Mutations in an antibody Fv modelled against a bacterial uracil phosphoribosyltransferase

The site examined on this bacterial uracil phosphoribosyltransferase presents opposite charges close together. A lysine-rich amino terminus lies beside an acidic loop, and a neighbouring strand surface exposes threonines. A binder must accommodate both charges while replacing the hydrogen bonds that exposed backbone would otherwise make with water. Every structure and binding outcome described here was computed, and none was measured.

Target sequence, possibly a single domain: MKKLIVTRHPALVEYLRQLDLVDSSAEVVTHATPDKVAGRHVYGVLPHHLSCLCTAYTEVPLLLPVELRGHELTLAQVEQYAQPVQTYTVQIII

Starting Fv: VH: QVQLQQSGAEVMKPGASVKISCKGTGYISLFGDTEWVKQRPGHGLERIGEILIVVGAANYNEKFRGKATFTADKSSKTAYMQLSSLTSEDSAVYYCAREASSHEYLAYWGQGTSVTVSS VL: DVLMTQTPLSLPVSLGDQASISCRSSQSLVDSSGNTYLEWYLQKPGQSPKLLIYKVSDRFSGVPDRFSGSGSGTDFTLKISRVEAEDLGVYYCFQDFTTSKTFGGGTKLEIK

The two are predicted to dock like this:
């Protein structure tokens, strides 16, 4: 169980499946915790103090217009406003 | 068709190092883990560790920390494993195996690379 | 590390017999969503391992329906309803629940 999706948008889960990055059994959470993300490949948007715990962190940024913020998105809206997928390793530098 | 092609058999002396390659051909995603597996003659399968080629992130079974080192070439979809300070206990067949992009199971296996360490 | 214990170590059968292979894990392989991360692989003589079963009971593409997986938590079984010559080899269970991912010791299926 390596892959974890962190999102509040069910349509983003479907989008990731269309990209063939995850399958239907990938765990989905709406709120990330250190225990959930540590050592996993996370797909979503995380603050640095959580993304640094991941083995790999894949961001699917959504540049939503103001009128769509806080609303449930359709797949078409995710496709329209999603930015290119980027994968990172994140490290704390003291 | 997705295939994993491993480098050829190696005959090595104790104390040497060897580097094994595992090249993915066909449609193969960078987002699947590449696992390395050891099998000594007459023994079962033993997992060495994994590398995610897209970022070069490696995770090792603690038993093999310091023995095995993983690297990758993203452009050629090739994973590498280097074994250092070889002993007779390193004589084995080494497999690479790969997840399908969306699935976390080992869908693709290389043909194996035999390493023989002889005094 | 999760210890995976397979029994028996060797299973002699006649062609057409039912075969049953046990795998036990030292801890539960179930996540908070109820997914169980247990897989079965077959290594035929002189060949690389091949995936048979994932998520306890899901057959990989091309695997005949005479192969079935079952179990829960820590106790898992692979069954072959009617053994054919092509089924001979060593069967391994594998846990992908923890980051340390581990194989069982193997069960050799062979003709009497």
């Amino acid at each position: 169980m390596k892959k974890l999706i962190v999102t509040r948008h069910p349509a983003l889960v479907e989008y990731l499946r269309q990209l063939d990055l995850v399958d239907s059994s990938a765990e989905v959470v709406t709120h990330a915790t250190p225990d959930k993300v540590a050592g996993r490949h996370v797909y979503g948007v995380l603050p640095h103090h959580l993304s640094c715990l991941c083995t790999a962190y894949t961001e699917v940024p959504l540049l939503l217009p103001v009128e769509l913020r806080g609303h449930e998105l359709t797949l078409a809206q995710v496709e329209q406003y999603a930015q290119p997928v980027q994968t990172y390793t994140v490290q704390i530098i003291i | 068709q997705v295939q994993l092609q491993q480098s050829g058999a190696e005959v090595m002396k104790p104390g040497a190092s060897v580097k094994i390659s595992c090249k993915g051909t066909g449609y193969i995603s960078l987002f699947g883990d590449t696992e390395w597996v050891k099998q000594r003659p007459g023994h079962g399968l033993e997992r060495i560790g994994e590398i995610l080629i897209v970022v070069g992130a490696a995770n090792y079974n603690e038993k093999f920390r310091g023995k095995a080192t993983f690297t990758a070439d993203k452009s050629s979809k090739t994973a590498y494993m280097q074994l250092s300070s070889l002993t007779s206990e390193d004589s084995a067949v080494y497999y690479c195996a790969r997840e399908a992009s969306s699935h976390e199971y080992l869908a693709y296996w290389g043909q194996g690379t035999s390493v023989t360490v002889s005094s | 590390d999760v210890l995976m214990t397979q029994t028996p170590l060797s299973l002699p059968v006649s062609l057409g017999d039912q075969a049953s292979i046990s795998c036990r894990s030292s801890q539960s392989l179930v996540d908070s969503s109820g997914n169980t991360y247990l897989e079965w692989y077959l290594q035929k003589p002189g060949q690389s391992p091949k995936l048979l079963i994932y998520k306890v009971s899901d057959r990989f593409s091309g695997v005949p329906d005479r192969f079935s997986g079952s179990g829960s938590g820590t106790d898992f079984t692979l069954k072959i309803s009617r053994v054919e010559a092509e089924d001979l080899g060593v069967y391994y269970c594998f846990q992908d629940f923890t980051t340390s991912k581990t194989f069982g010791g193997g069960t050799k299926l062979e003709i009497k």

Heavy- and light-chain residues carry the prefixes H: and L:, and target residues have none. Numbering is sequential along each chain. Each mutant was made from and compared with the parent sequence, meaning the best design up to that point.

The predicted grip of the H:Ala57Asp/L:Phe97Leu mutant on the target loosened greatly. In the parent sequence, H:Ala57 of CDR-H2 rested against Thr55, and L:Phe97 of CDR-L3 against Met1. The mutations put a charge at one small nonpolar contact and removed the aromatic ring from the other. No reliable binding arrangement emerged, and the blame could not be divided between them.

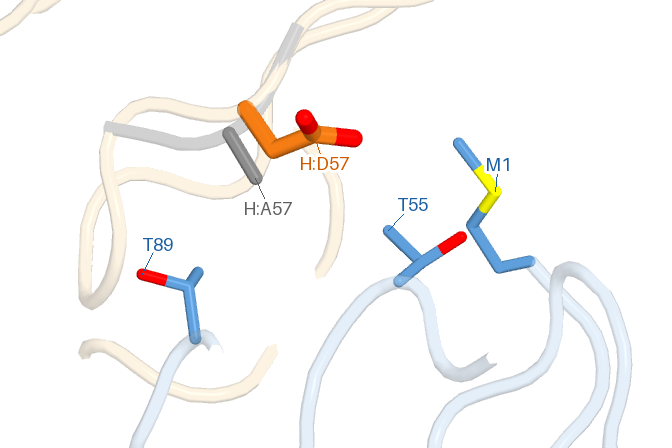
H:Ala57Asp is shown with Met1, Thr55 and Thr89, with the old side chain gray, the new one orange and target residues blue. These views use one predicted model apiece and draw its polar contacts as dashes; the description keeps to bonds found in a majority of the models.

Our model suggested that H:Ser101His/H:Ser102Trp severely hindered recognition of the target. Both serines lay in CDR-H3, where H:Ser101 hydrogen-bonded to Lys3 and the Asp20 backbone. H:Ser102 hydrogen-bonded to Asp20, lay against Val22 and paired its backbone with that of Asp23. Two rings may have been difficult to fit so close to the acidic loop, although the mutant could not be placed with enough certainty to show this.

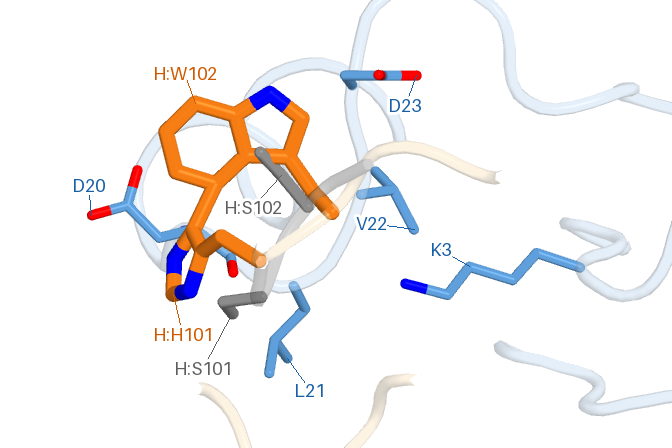
H:Ser101His/H:Ser102Trp is shown with Lys3 and the stretch from Asp20 to Asp23.

Evaluation of H:Ser102Phe alone suggested poorer binding to the target. Phenylalanine removed the hydroxyl available to Asp20 and introduced a ring where the two backbones approached each other. Crowding was a plausible cause, but there was again no dependable model of the complex.

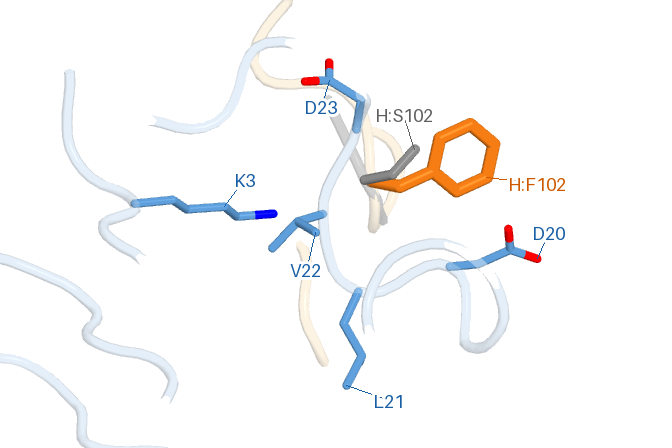
H:Ser102Phe is shown with Lys3, Asp20, Leu21, Val22 and Asp23.

With H:Val55Thr/H:Ser102Val, the computed affinity of the binder for the target fell. H:Val55 of CDR-H2 had lain across Thr87 and Thr89, and threonine kept its shape while adding polarity. Valine at H:102 made the opposite exchange, putting a branched hydrocarbon beside Asp20. The docking was uncertain, and either mutation could have been responsible.

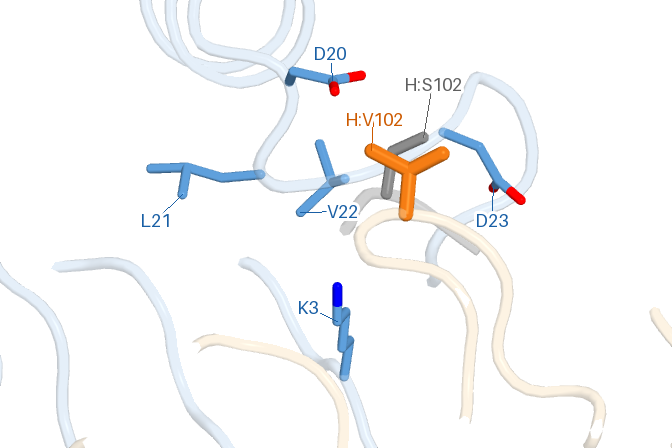
H:Ser102Val is shown with Lys3 and the loop from Asp20 to Asp23.

H:Val55Glu was predicted to render the binder far less potent at binding the target than the parent sequence. Valine could meet the methyl groups of Thr87 and Thr89 at little cost in lost hydration, whereas a carboxylate would have to shed tightly held water. That explanation remained an inference, since no trustworthy arrangement was found for the mutant.

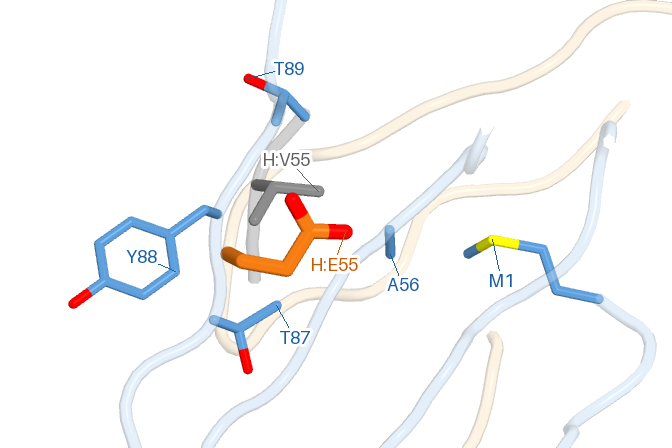
H:Val55Glu is shown with Met1, Ala56, Thr87, Tyr88 and Thr89.

The modelled grip of the L:Thr99Ser mutant neither tightened nor loosened appreciably. L:Thr99 of CDR-L3 only grazed Gly39, and serine kept no consistent contact with the target. A hydrogen bond from L:Ser32 to Lys36 also disappeared. The threonine methyl group appeared to contribute little, and the starting design remained the parent sequence.

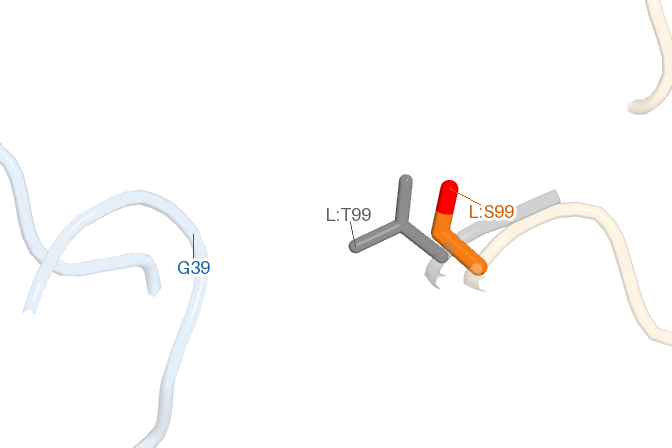
L:Thr99Ser is shown with Gly39.

Our model suggested that L:Phe97Tyr enhanced recognition of the target. Phenylalanine had touched Met1, yet tyrosine made no persistent target contact. Instead, H:Asp33 and H:Glu50 gained hydrogen bonds to the Met1 backbone, and H:Asp33 settled against that residue, giving up its salt bridge to Lys2. H:Ser102 also lost its packing against Asp23. The benefit may therefore have been indirect, arising from a reseating of the amino terminus against two carboxylates. This mutant became the parent sequence.

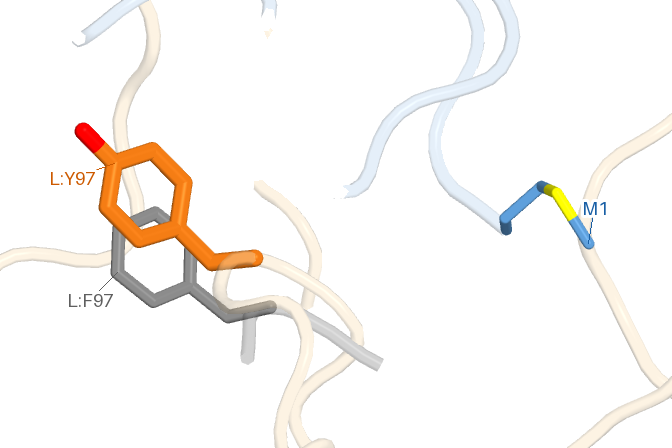
L:Phe97Tyr is shown with Met1.

Evaluation of H:Asn59His/H:Glu104Arg pointed to poorer predicted binding. In the new parent sequence, H:Asn59 of CDR-H2 hydrogen-bonded to Thr55 and the Gly39 backbone, and histidine retained neither interaction. H:Glu104 of CDR-H3 had lain along Lys3 and bonded to its backbone, whereas arginine bonded to the Met1 backbone and lay against Lys2. Both the lost amide contacts and the positive charge beside the lysines could have been costly, and their effects were not separated.

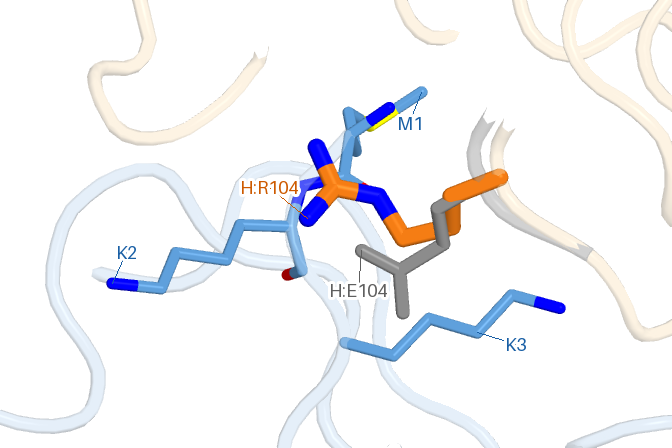
H:Glu104Arg is shown with Met1, Lys2 and Lys3.

With H:Ser101Thr, the predicted affinity fell sharply. Serine had hydrogen-bonded to both the side chain and the backbone of Asp20. Threonine instead pressed against Asp20 and Leu21 and bonded to Lys3 through its own backbone. Elsewhere, H:Ser102 gained a backbone bond to Asp20 and L:Lys55 a salt bridge to Asp23, but the contacts of H:Asp33 with the Met1 backbone, H:Ala57 with Thr55 and H:Asn59 with Gly39 were lost. A branch so near the main chain may have shifted CDR-H3 enough to disturb distant parts of the interface.

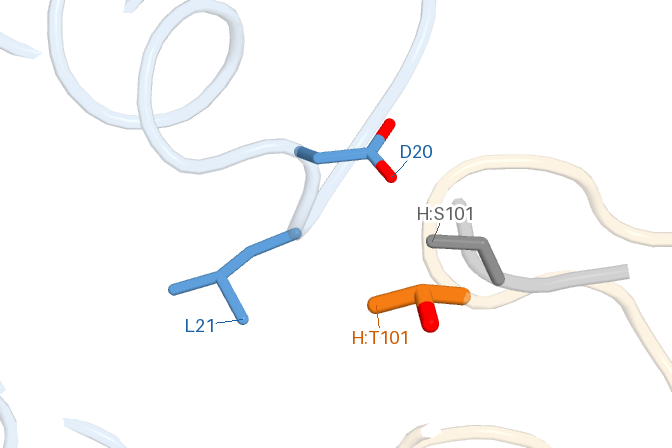
H:Ser101Thr is shown with Asp20 and Leu21.

H:Ala57Asp/L:Lys55Trp was expected to make the binder much less potent at binding the target. A carboxylate again replaced the methyl group facing Thr55, while a rigid indole replaced the flexible CDR-L2 lysine lying against Ser25. The complex could not be modelled with confidence. Both mutants containing H:Asp57 had fared badly, which cast suspicion on it, but it was never examined alone.

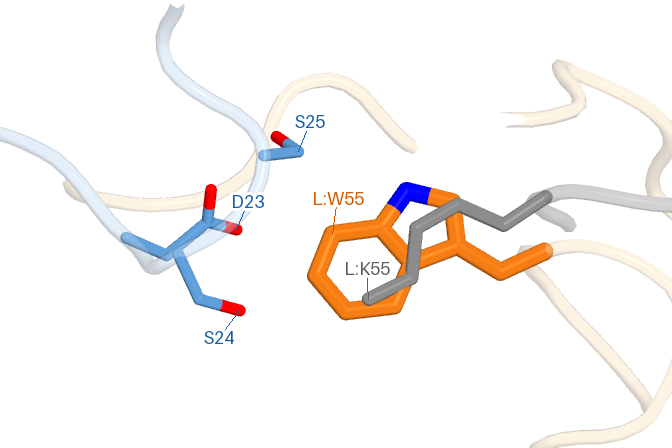
L:Lys55Trp is shown with Asp23, Ser24 and Ser25.

The computed grip of the H:Phe31Tyr mutant tightened. This CDR-H1 ring kept its contact with Leu21 and now also reached Thr87, to which it formed a hydrogen bond. Tyrosine probably suited the boundary between a nonpolar side chain and a polar one, offering a ring to the first and a hydroxyl to the second. The gain came despite a closer approach of H:Glu104 to the like-charged Asp23, and the mutation was carried forward.

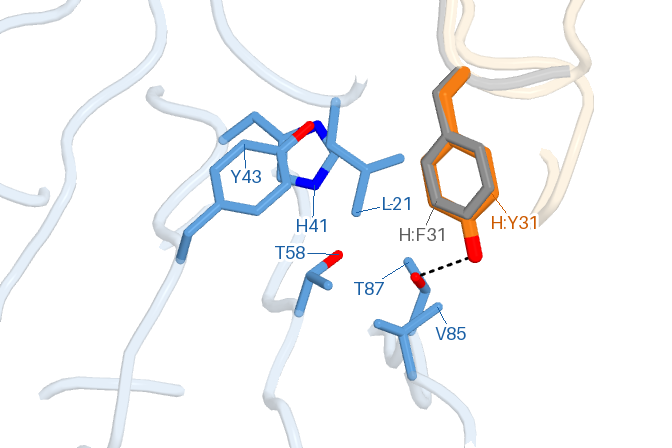
H:Phe31Tyr is shown with Leu21, His41, Tyr43, Thr58, Val85 and Thr87.

Our model suggested that H:Ser102Gly hindered recognition of the target. Serine had hydrogen-bonded to Asp20 and Lys3 and nestled against Asp20, Leu21 and Val22, whereas glycine made only backbone-to-backbone bonds with Asp20 and Asp23. H:Asp33 left Met1 and returned to its salt bridge with Lys2, H:Glu104 bonded to the Lys2 backbone, and H:Tyr31 lost its bond to Thr87. In this setting, the new interactions apparently did not repay the loss of the serine contacts and the rearrangement of the terminus.

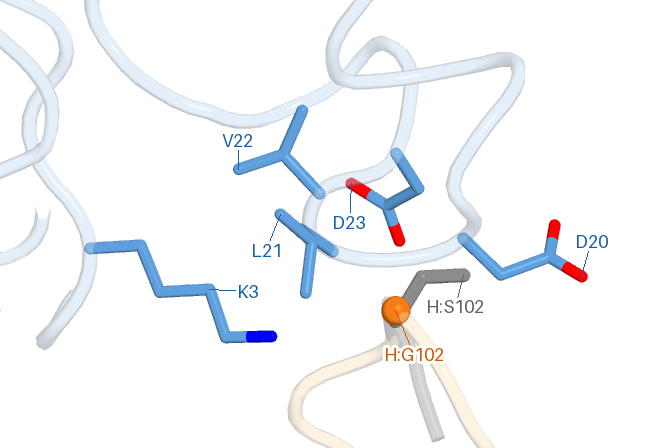
H:Ser102Gly is shown with Lys3 and residues Asp20 to Asp23.

Evaluation of H:Ser101Arg suggested essentially unchanged binding. Arginine exchanged the serine hydrogen bonds to Asp20 for packing and a salt bridge with the same residue, apparently an even trade. Its tolerance argued that size alone did not explain the threonine result, since arginine is much longer but is unbranched near the backbone. Serine was retained.

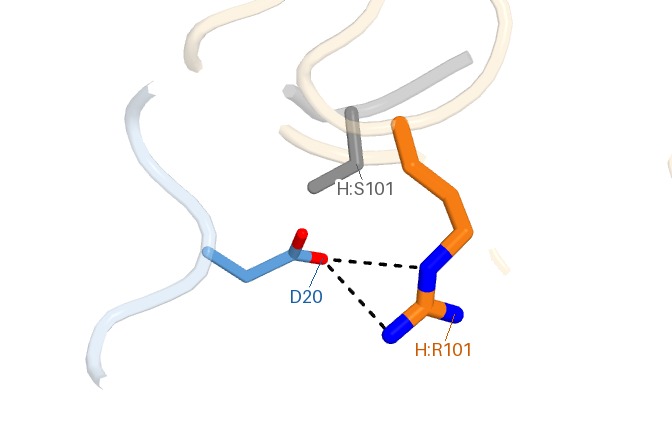
H:Ser101Arg is shown with Asp20.

With H:Leu52Ala, the modelled affinity fell. The CDR-H2 leucine had only brushed Met1, His41 and Ala56, whereas alanine packed against Met1. H:Ser102 also regained contact with Asp23, and H:Glu104 no longer sat close to that aspartate. These changes did not explain the decline, although leucine may have filled space or supported its own loop.

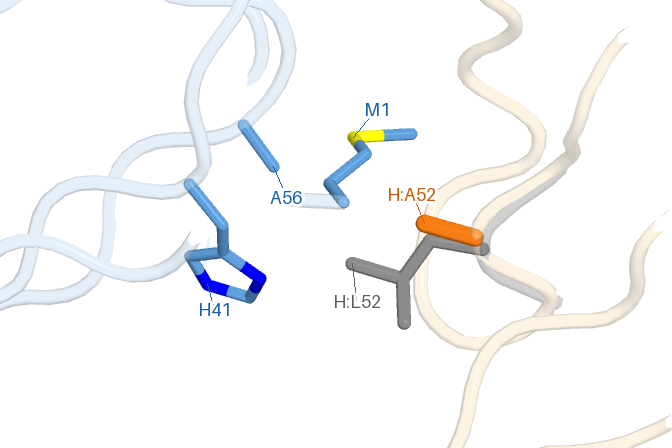
H:Leu52Ala is shown with Met1, His41 and Ala56.

H:Ser102Gly/L:Tyr37Asp was predicted to render the binder more potent at binding the target. L:Tyr37 of CDR-L1 had lain against Lys2 and hydrogen-bonded to the Ser25 backbone, and aspartate replaced these contacts with a salt bridge to Lys2. Glycine again bonded to the Asp20 and Asp23 backbones, this time also keeping the bond to Lys3, while H:Ser101 lost its bond to the Asp20 side chain.

Because glycine alone had been unfavourable in the same parent sequence, the improvement seemed to depend on L:Asp37. By pairing with Lys2, it may have left H:Asp33 free to stay on Met1. The aspartate was not tested alone, so whether glycine helped or was merely tolerated remained unknown. Both mutations were carried forward.

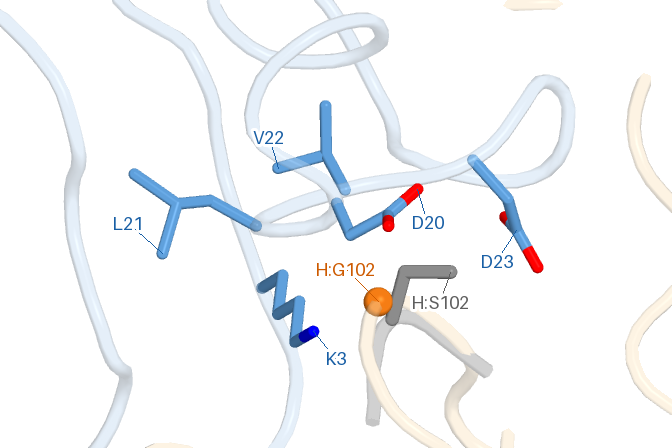
H:Ser102Gly is shown with Lys3, Asp20, Leu21, Val22 and Asp23.

The predicted grip of the H:Leu52Asn/L:Lys101Leu mutant loosened considerably. Asparagine packed against Met1, as alanine had, while leucine at L:101 in CDR-L3 lost the contact that lysine had made with Met1. H:Tyr31 reached His41 and H:Glu104 formed a salt bridge with Lys2, but H:Val55 left Thr87 and Thr89, and H:Gly102 lost its bond to Lys3. The result was consistent with a supporting role for H:Leu52, though the light-chain mutation could also have contributed.

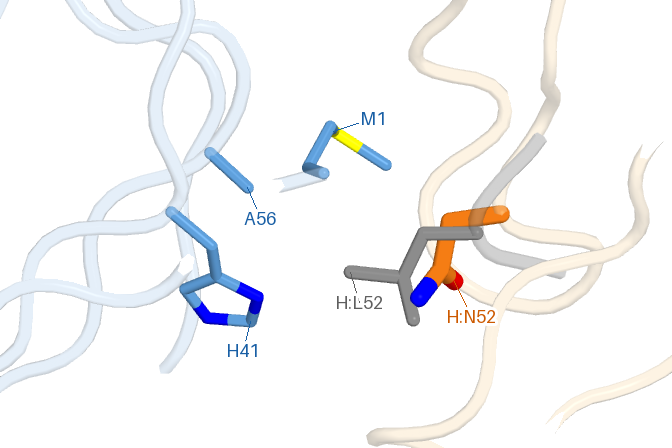
H:Leu52Asn is shown with Met1, His41 and Ala56.

Our model suggested that H:Ser101Arg, now made in the glycine-containing parent sequence, had little effect on recognition. Arginine again lay against Asp20 and formed a salt bridge with it, replacing the serine bond to the Asp20 backbone. H:Gly102 lost its bond to Lys3. The gains and losses apparently balanced, and the mutation was not adopted.

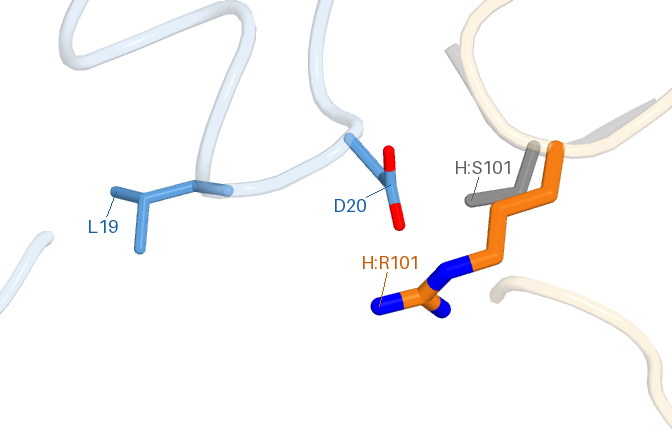
H:Ser101Arg is shown with Leu19 and Asp20.

The best design overall carried H:Phe31Tyr/H:Ser102Gly/L:Tyr37Asp/L:Phe97Tyr. It was predicted to bind far better than the starting Fv, and its interface was modelled with confidence.

Final Fv: VH: QVQLQQSGAEVMKPGASVKISCKGTGYISLYGDTEWVKQRPGHGLERIGEILIVVGAANYNEKFRGKATFTADKSSKTAYMQLSSLTSEDSAVYYCAREASGHEYLAYWGQGTSVTVSS VL: DVLMTQTPLSLPVSLGDQASISCRSSQSLVDSSGNTDLEWYLQKPGQSPKLLIYKVSDRFSGVPDRFSGSGSGTDFTLKISRVEAEDLGVYYCFQDYTTSKTFGGGTKLEIK

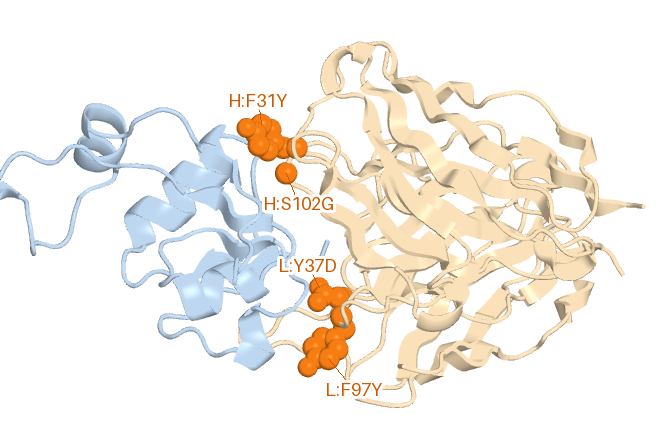
The whole final complex is shown with the target pale blue, the binder pale orange and the side chains that differ from the start as orange spheres.

At the amino terminus, the predictions favoured acidic partners: H:Asp33 and H:Glu50 for the Met1 backbone, L:Asp37 for Lys2 and H:Glu104 along Lys3. At the acidic loop, they favoured close backbone pairing through a small residue at H:102, with glycine preferred only in combination with L:Asp37. Serine or arginine suited H:101, facing Asp20. H:His103 bonded to Asp23, and L:Ser32, L:Ser33 and L:Asn35 supplied polar contacts farther along the loop, though none of these was varied.

Around this polar centre, the predictions favoured tyrosine at H:31 against Leu21, valine at H:55 over Thr87 and Thr89, and leucine at H:52, with H:Ala57 and H:Asn59 retained beside Thr55. The H:Tyr31 bond to Thr87 was absent from the final model and so may not be essential. Tyrosine was also preferred at L:97, apparently for an indirect effect. The predictions argued against threonine at H:101, an aromatic ring at H:102, alanine at H:52 and glutamate at H:55, and, less certainly, against aspartate at H:57 and arginine at H:104.